A binder for this site must cover a broad nonpolar surface without stranding the polar groups around it. The target, a Nudix hydrolase domain-containing protein from teleost fish, presents strands rich in valine, isoleucine and methionine, bordered by helices and loops that add amides and charges. The starting design is a 65-residue minibinder that meets the site with two helices. Every structure and every effect on binding described here comes from computation rather than experiment.

Target sequence: MDGIKATIKNNLKLFEMGNTFSDLPELPKASVLIPLLMKSGEMHVLMTVRSLELRSSAGMICFPGGKYDPIDRNEIDTALRESEEEIGLAPDQVEVVCRLPPIINKSGILVTPVVAFIDDSFKAQPNPAEKLSVVEQKEGNALQVLRVREVEKDTVLF

Starting binder sequence: EEEEEEERRAQKFILQLLSLFLKSQFDLDDEEDKERAEELFQEMAEELREKNPAIDEEDLKFPVQ

Here is the predicted structure of the unmutated complex.
């Protein structure tokens, strides 16, 4: 177990070494958390799906996160603050690994992804006000379009 | 051998994370977004390929849907 986790960390840190954070454009900023956890010797990534908003983009995947707030000291603070609000992930349950290079998303927002391992004891507590679900993707599996909580067109039970 | 398999496993997972992140940030039904996501994926994946040239070429393709 330690071997694969350490190997993942070593590879991920290559992105920070080659990162050019200093020349970023002045755009609205956001961060997301890419939360990793180990289950039964396999890596999983935790994601969110906005179930009530899926009509136009079935299977669209999100990560916990949101826009920068002046109280945030850095991009990592943004990701952690939003993750706690959205899914109840406490900062002391998070082992941050690195930031990945930021990108400008479809909305013109400069998004910094933050990769972290999360404590095995974490139990997701989706904030009802956020209208989202928590899903996991196991390593090696192909992403499938998810329509788990389709809004009332045809009631689908899982 | 065992270390090489572990390295391949780690890199495959990281490429999966990159693809999931990009899919979360772009509208793949929009051609400009799709092209941008594919470009970004290739840029990010290149750093991993430089470290491990034996990486599976199939894993370097951005999975469009």
């Amino acid at each position: 177990m330690d071997g694969i986790k350490a190997t993942i960390k070593n590879n991920l840190k290559l992105f920070e070494m080659g990162n050019t954070f200093s020349d970023l454009p002045e755009l609205p900023k956001a961060s997301v958390l890419i939360p990793l956890l180990m289950k039964s010797g396999e890596m999983h990534v935790l994601m969110t799906v906005r179930s009530l908003e899926l009509r136009s983009s079935a299977g669209m995947i999100c990560f916990p996160g949101g826009k920068y707030d002046p109280i945030d000291r850095n991009e990592i603070d943004t990701a952690l603050r939003e993750s706690e609000e959205e899914i109840g992930l406490a900062p002391d349950q998070v082992e941050v690994v690195c930031r990945l290079p930021p990108i400008i998303n479809k909305s013109g927002i400069l998004v910094t992804p933050v990769v972290a391992f999360i404590d095995d004891s974490f139990k997701a507590q989706p904030n009802p006000a956020e209208k989202l679900s928590v899903v996991e993707q196991k390593e090696g599996n192909a992403l499938q379009v998810l329509r788990v909580r389709e809004v009332e067109k045809d009631t689908v039970l899982f | 051998e065992e270390e090489e398999e572990e390295e391949r496993r780690a890199q495959k997972f990281i490429l999966q994370l990159l693809s999931l992140f990009l899919k979360s940030q772009f509208d793949l039904d929009d051609e400009e977004d799709k092209e941008r996501a594919e470009e970004l994926f290739q840029e990010m994946a290149e750093e991993l390929r430089e470290k491990n040239p034996a990486i599976d070429e199939e894993d370097l393709k951005f999975p469009v849907q």

The binder's first helix lays F13, L17, L20 and F21 across the target's strands, while its second helix reaches target L14, F15 and I103. Each variant edits the current lead, meaning the best binder design so far, which at first is the starting design.

In the variant with E6→A, E7→K, L17→P and F21→I, predicted recognition of the target is far poorer. The first two edits remove hydrogen bonds to target I4, T7 and N11, and I21 cannot reach target V32, I103 or V111 as phenylalanine does. Proline, which lacks a backbone NH, may also strain the first helix. Any of these could contribute.

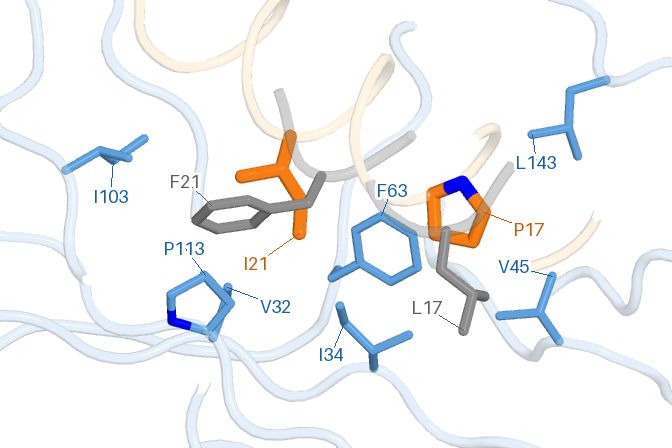
F21→I and L17→P near target V32, I34, V45 and P113, with old side chains in gray, new ones in orange and target residues in blue. Here and below, any dashes link polar atoms that lie close in one sampled model; the discussion ignores those that don't recur across predictions.

The combination L20→M, F21→M, K23→M and F26→W is predicted to hurt binding. Binder M20 and M23 preserve their predecessors' contacts, but M21 keeps only target I34 and P113, and loop residue W26 trades target I103 and N105 for I104. A flexible methionine is plausibly a poor substitute for a broad ring at position 21.

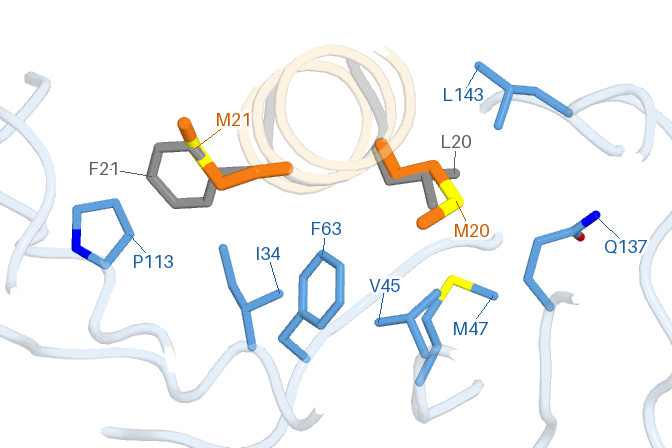
L20→M and F21→M among target I34, M47, F63 and P113.

With A10→E, F21→V and Q25→A in place, modelled binding is much weaker than for the current lead. Binder V21 covers less of the strands, and A25 gives up hydrogen bonds to target N105 and K106. Binder E10 bonds to target I4 and T7, but apparently at the expense of binder E6, which loses its hold on target G3 and I4.

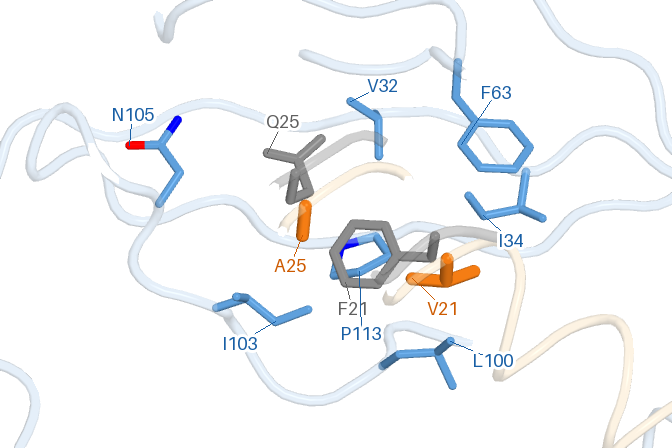
F21→V and Q25→A with target I34, I103, N105 and P113.

Together, E7→L, S24→H and D33→L push predicted binding sharply downward. Leucine cannot reproduce the hydrogen bond from binder E7 to target N11, and the bulkier H24 meets target I61 instead of F63. Position 33 only grazes target K106 before and after. Crowding at position 24 is possible, though the contacts do not explain so large a loss.

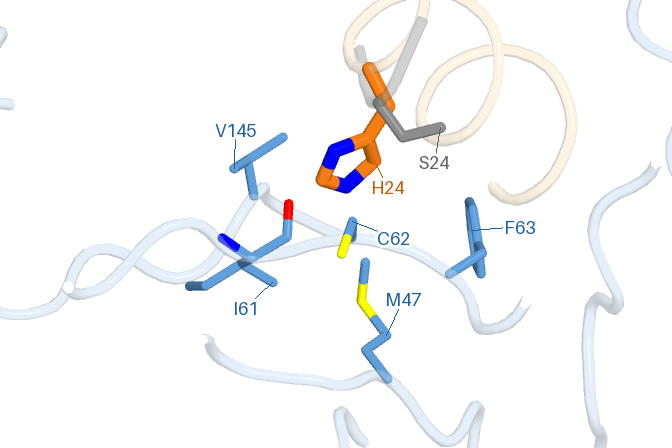
S24→H beside target I61, C62 and F63.

For Q16→T, F21→A, F26→M and L48→N, computed recognition is poorer. Binder T16 loses hydrogen bonds to the backbone of target K138 and G140, and A21 touches only target P113. Lost burial is a likely cost, yet this variant suffers less than those carrying I21 or V21, so size at position 21 cannot alone set the penalty.

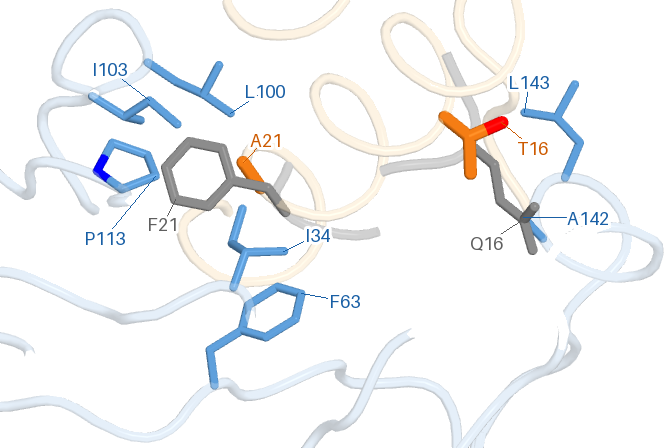
F21→A and Q16→T near target I34, P113, A142 and L143.

Introducing E2→T, Q11→L and M44→F helps predicted binding, and all three edits pass into the current lead. On the second helix, methionine merely brushes target F15, P101 and I103, whereas F44 rests firmly against them. Binder L11 exchanges a hydrogen bond to target N11 for packing, and T2 makes no lasting contact. The ring's fit to a nonpolar patch is the likeliest benefit, although it is not tested alone.

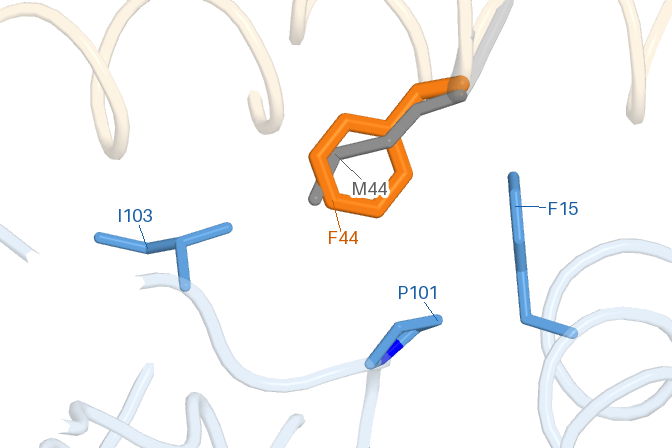
M44→F with target F15, P101 and I103.

With L11→N, L18→Y, S19→L and V64→F, binding is predicted to be stronger, and this variant becomes the current lead. Binder Y18 lies against target L100 and hydrogen-bonds to the backbone of target P101, showing how tyrosine can serve both nonpolar and polar partners. Binder N11 restores a hydrogen bond to target N11, and F64, in the tail, reaches target L146. Binder L19 has no steady partner. The gain may be shared among the edits.

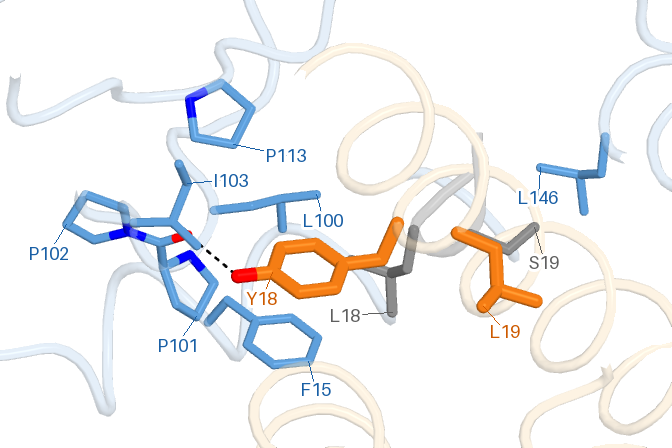
L18→Y and S19→L near target F15, L100, P101 and L146.

The edits E6→D, F21→Y, D33→Y and K51→R move computed binding downward. Aspartate, a methylene shorter than glutamate, loses the hydrogen bonds to target I4 and T7. Binder Y33 forfeits a salt bridge to target K106, and R51 leaves target F15. Binder Y21 adds hydrogen bonds to the backbone of target I103 and V111, but these apparently do not offset the combined losses.

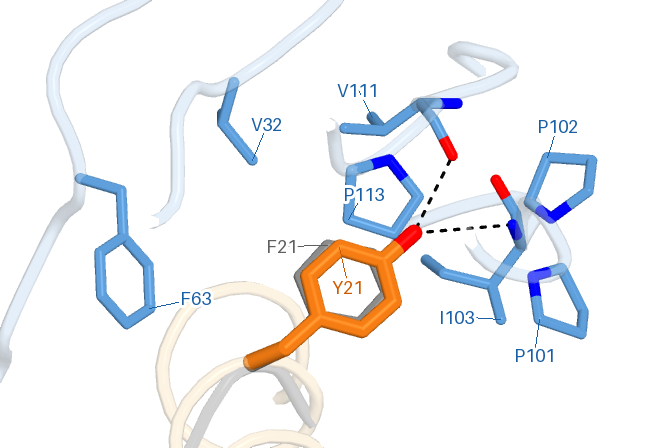
F21→Y among target V32, I103, V111 and P113.

In the Y18→G, P63→A and F64→H variant, predicted recognition is poorer. None of the new residues holds a steady contact, so these positions release target L100, P101, L143 and L146, and the binder shifts on the site. The result suggests that this peripheral packing matters, although glycine may also loosen the first helix.

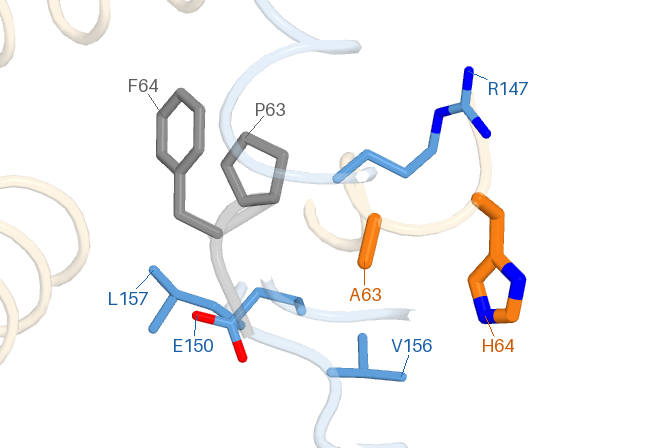
F64→H and P63→A near target R147, E150, V156 and L157, with the old binder laid onto the new pose.

Combining Q25→S, L48→N and P63→M hurts modelled binding. The shorter S25 retains target I103 but loses V111, while binder N48 and M63 still meet target F15 and L143, respectively. A retained contact need not be equally favorable: an amide against a phenyl ring probably repays the cost of shedding water less well than leucine does.

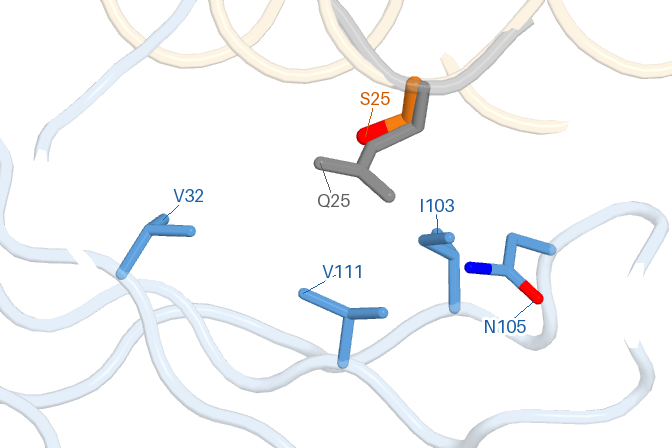
Q25→S beside target I103, N105 and V111.

With E7→K, R9→F and L20→E in place, expected binding is weaker than for the current lead. Binder K7 loses the hydrogen bond to target N11, and F9 cannot form a salt bridge with target E139. Binder E20 drops target A142 and V145 while placing a carboxylate against target M47 and F63. Burying that charge is plausibly costly, on top of the lost polar pairings.

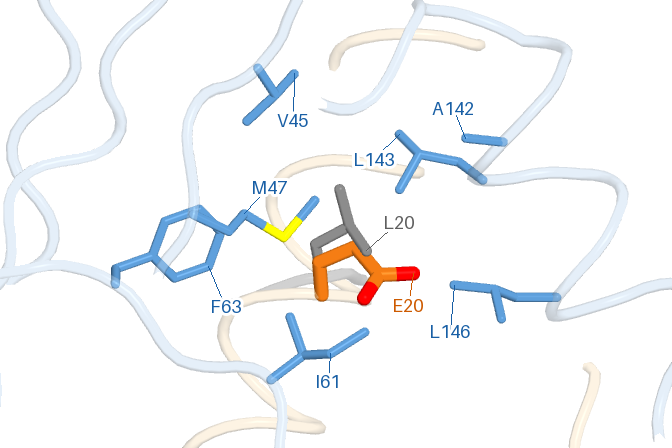
L20→E among target M47, F63 and A142.

Taken together, A10→W, K23→R, D33→Y and N52→S lower predicted binding. Tryptophan extends the contacts of position 10 to target I4, M43 and E139, but binder E6 loses target G3 and I4, as it does alongside E10. A large residue here may therefore displace its neighbor one turn away. The lost salt bridge to target K106 and looser contact with target N11 complicate that reading.

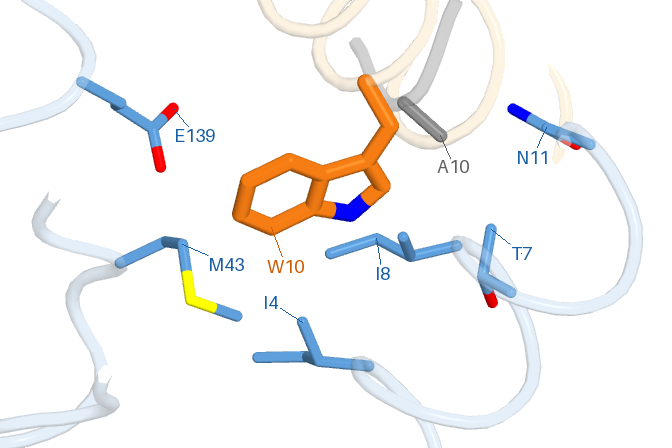
A10→W with target I4, T7, I8, M43 and E139.

In the variant carrying K23→M, L48→V and N52→A, predicted recognition is intact but no better, so the current lead stands. Binder M23 keeps target L146 while losing I61, V48 still meets target F15, and A52 leaves target N11. A smaller residue thus seems acceptable at position 48 if it remains nonpolar.

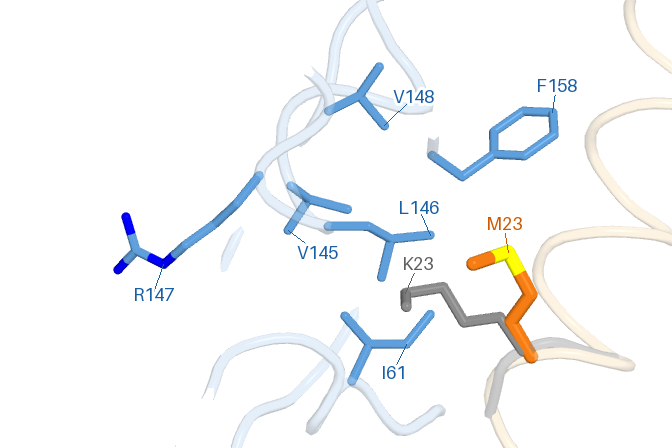
K23→M near target I61, V145 and L146.

The set E6→L, L17→I, K23→M and N52→A neither helps nor hurts computed binding and is not retained. Binder L6 lacks glutamate's hydrogen bonds but still covers target G3 and I4, unlike A6 or D6, suggesting that reach matters more than charge here. Binder I17 swaps target L36 and V45 for the similarly nonpolar I34 and V115.

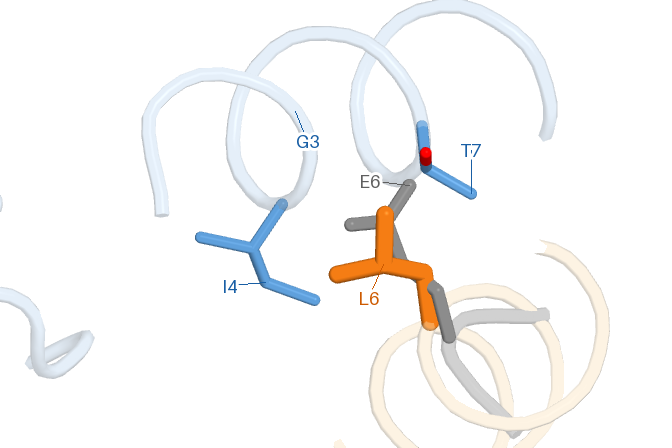
E6→L beside target G3, I4 and T7.

With L19→I, K23→V, E47→L and N52→H, modelled binding is about the same as for the current lead, which is kept. Binder I19 gains target L143, V23 adds target A58, and H52 hydrogen-bonds to target N11. Elsewhere, some packing against target T7, N11 and F15 disappears, perhaps cancelling these gains.

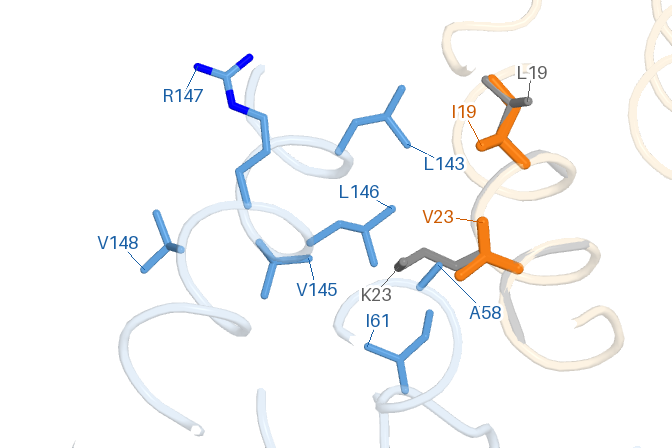
K23→V and L19→I with target A58, I61, L143 and L146.

The edits I14→V, F21→Y, K23→M and L48→F leave predicted binding essentially where it is, and none is carried forward. Binder V14 loses target N11, which F48 picks up. Binder Y21 again bonds to the backbone of target I103 and V111 while preserving most of the ring's packing. Tyrosine therefore appears tolerable, which points toward the accompanying edits in the earlier Y21 variant.

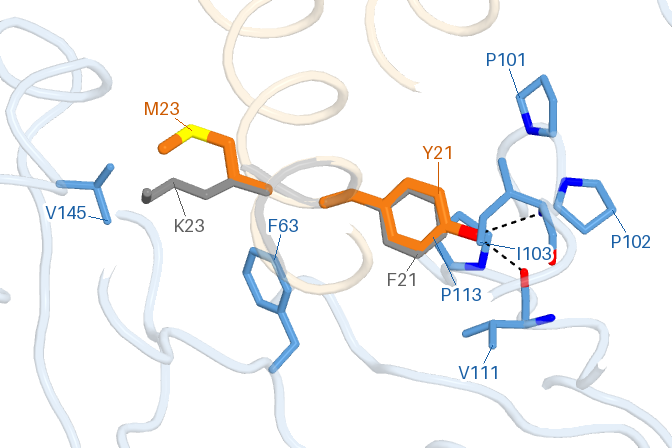
F21→Y and K23→M near target I103, V111, P113 and V145.

In the D33→R, L40→R and E47→A variant, computed recognition is about unchanged, and the current lead stays. Binder R33 loses the salt bridge to target K106, and A47 only skims target F15. Binder R40 still rests on target I103, presumably through its methylene groups. These second-helix positions seem permissive, and the missing salt bridge alone is unlikely to explain the Y33 variants.

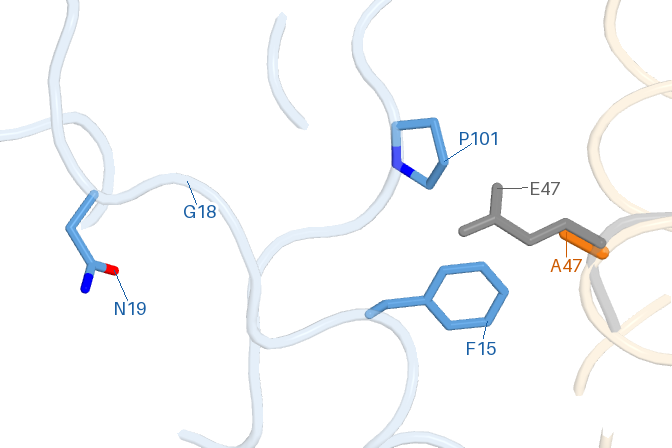
E47→A near target F15, G18 and N19.

Introducing E7→N, Q16→K, K23→M and E47→L has no clear effect on predicted binding, so the edits are set aside. Binder N7 preserves the hydrogen bond to target N11 that K7 and L7 lack. Binder K16 bonds to the backbone of target K138, E139 and N141, while M23 and L47 make only glancing contact. Exposed hydrogen bonds compete with water and may add little.

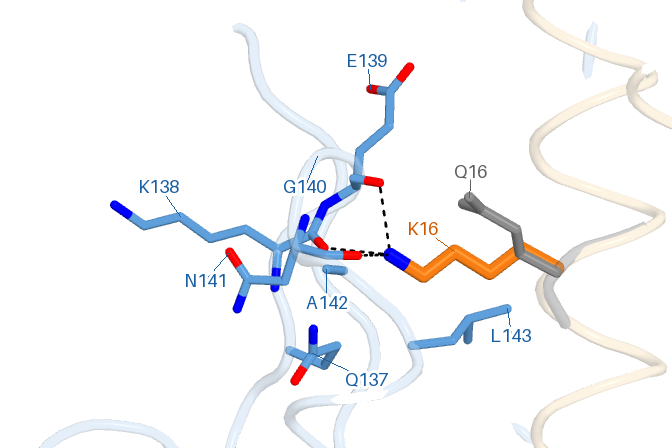
Q16→K beside target K138, E139, N141 and L143.

With L22→M, F26→Y and L40→R in place, expected binding roughly matches that of the current lead, which again stands. Binder M22 settles against target I103, Y26 and R40 keep their contact with it, and Y26 adds a hydrogen bond to the backbone of target I104. Binder K51 meanwhile loses target F15. Further contact around the already well-covered target I103 may offer little.

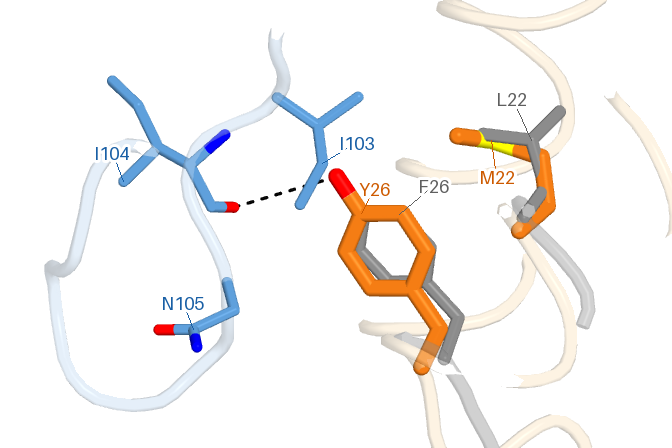
F26→Y and L22→M with target I103, I104 and N105.

The best design overall carries E2→T, Q11→N, L18→Y, S19→L, M44→F and V64→F. It is predicted to bind better than the starting design, and its interface is modelled with confidence.

Final binder sequence: ETEEEEERRANKFILQLYLLFLKSQFDLDDEEDKERAEELFQEFAEELREKNPAIDEEDLKFPFQ

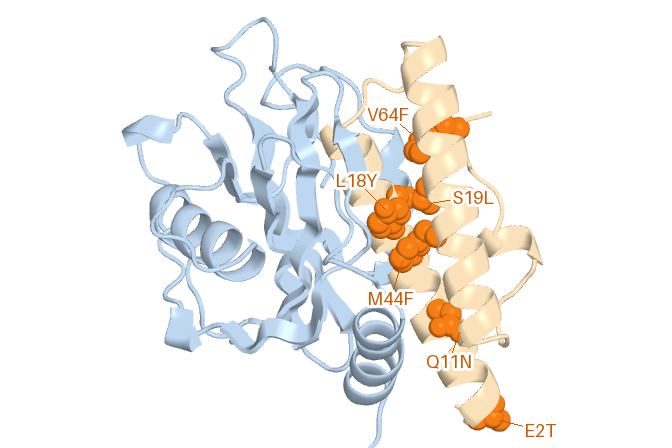
The final complex, with the target in pale blue, the binder in pale orange and side chains that differ from the start as orange spheres.

For this target, the predictions favor a nonpolar helical face, built from binder F13, L17, L20 and an aromatic residue at position 21, laid over the strands. They also favor extending that face with rings: binder Y18 and F44 on the patch formed by target F15, L100 and P101, and binder F64 against target L146. Because the edits come in groups, these individual roles remain inferences.

Around that core, the favored binder has a side chain at position 6 long enough to reach target G3 and I4, a hydrogen-bonding partner for target N11 at position 7, small residues at 10 and 24, glutamine at 25 and a nonpolar residue at 48. Positions 23, 40, 47 and 52 allow more variety. The changes to avoid, each associated with weaker predicted binding, are proline or glycine within the first helix, bulk at position 10 or 24, a carboxylate at 20 and loss of the ring at 21.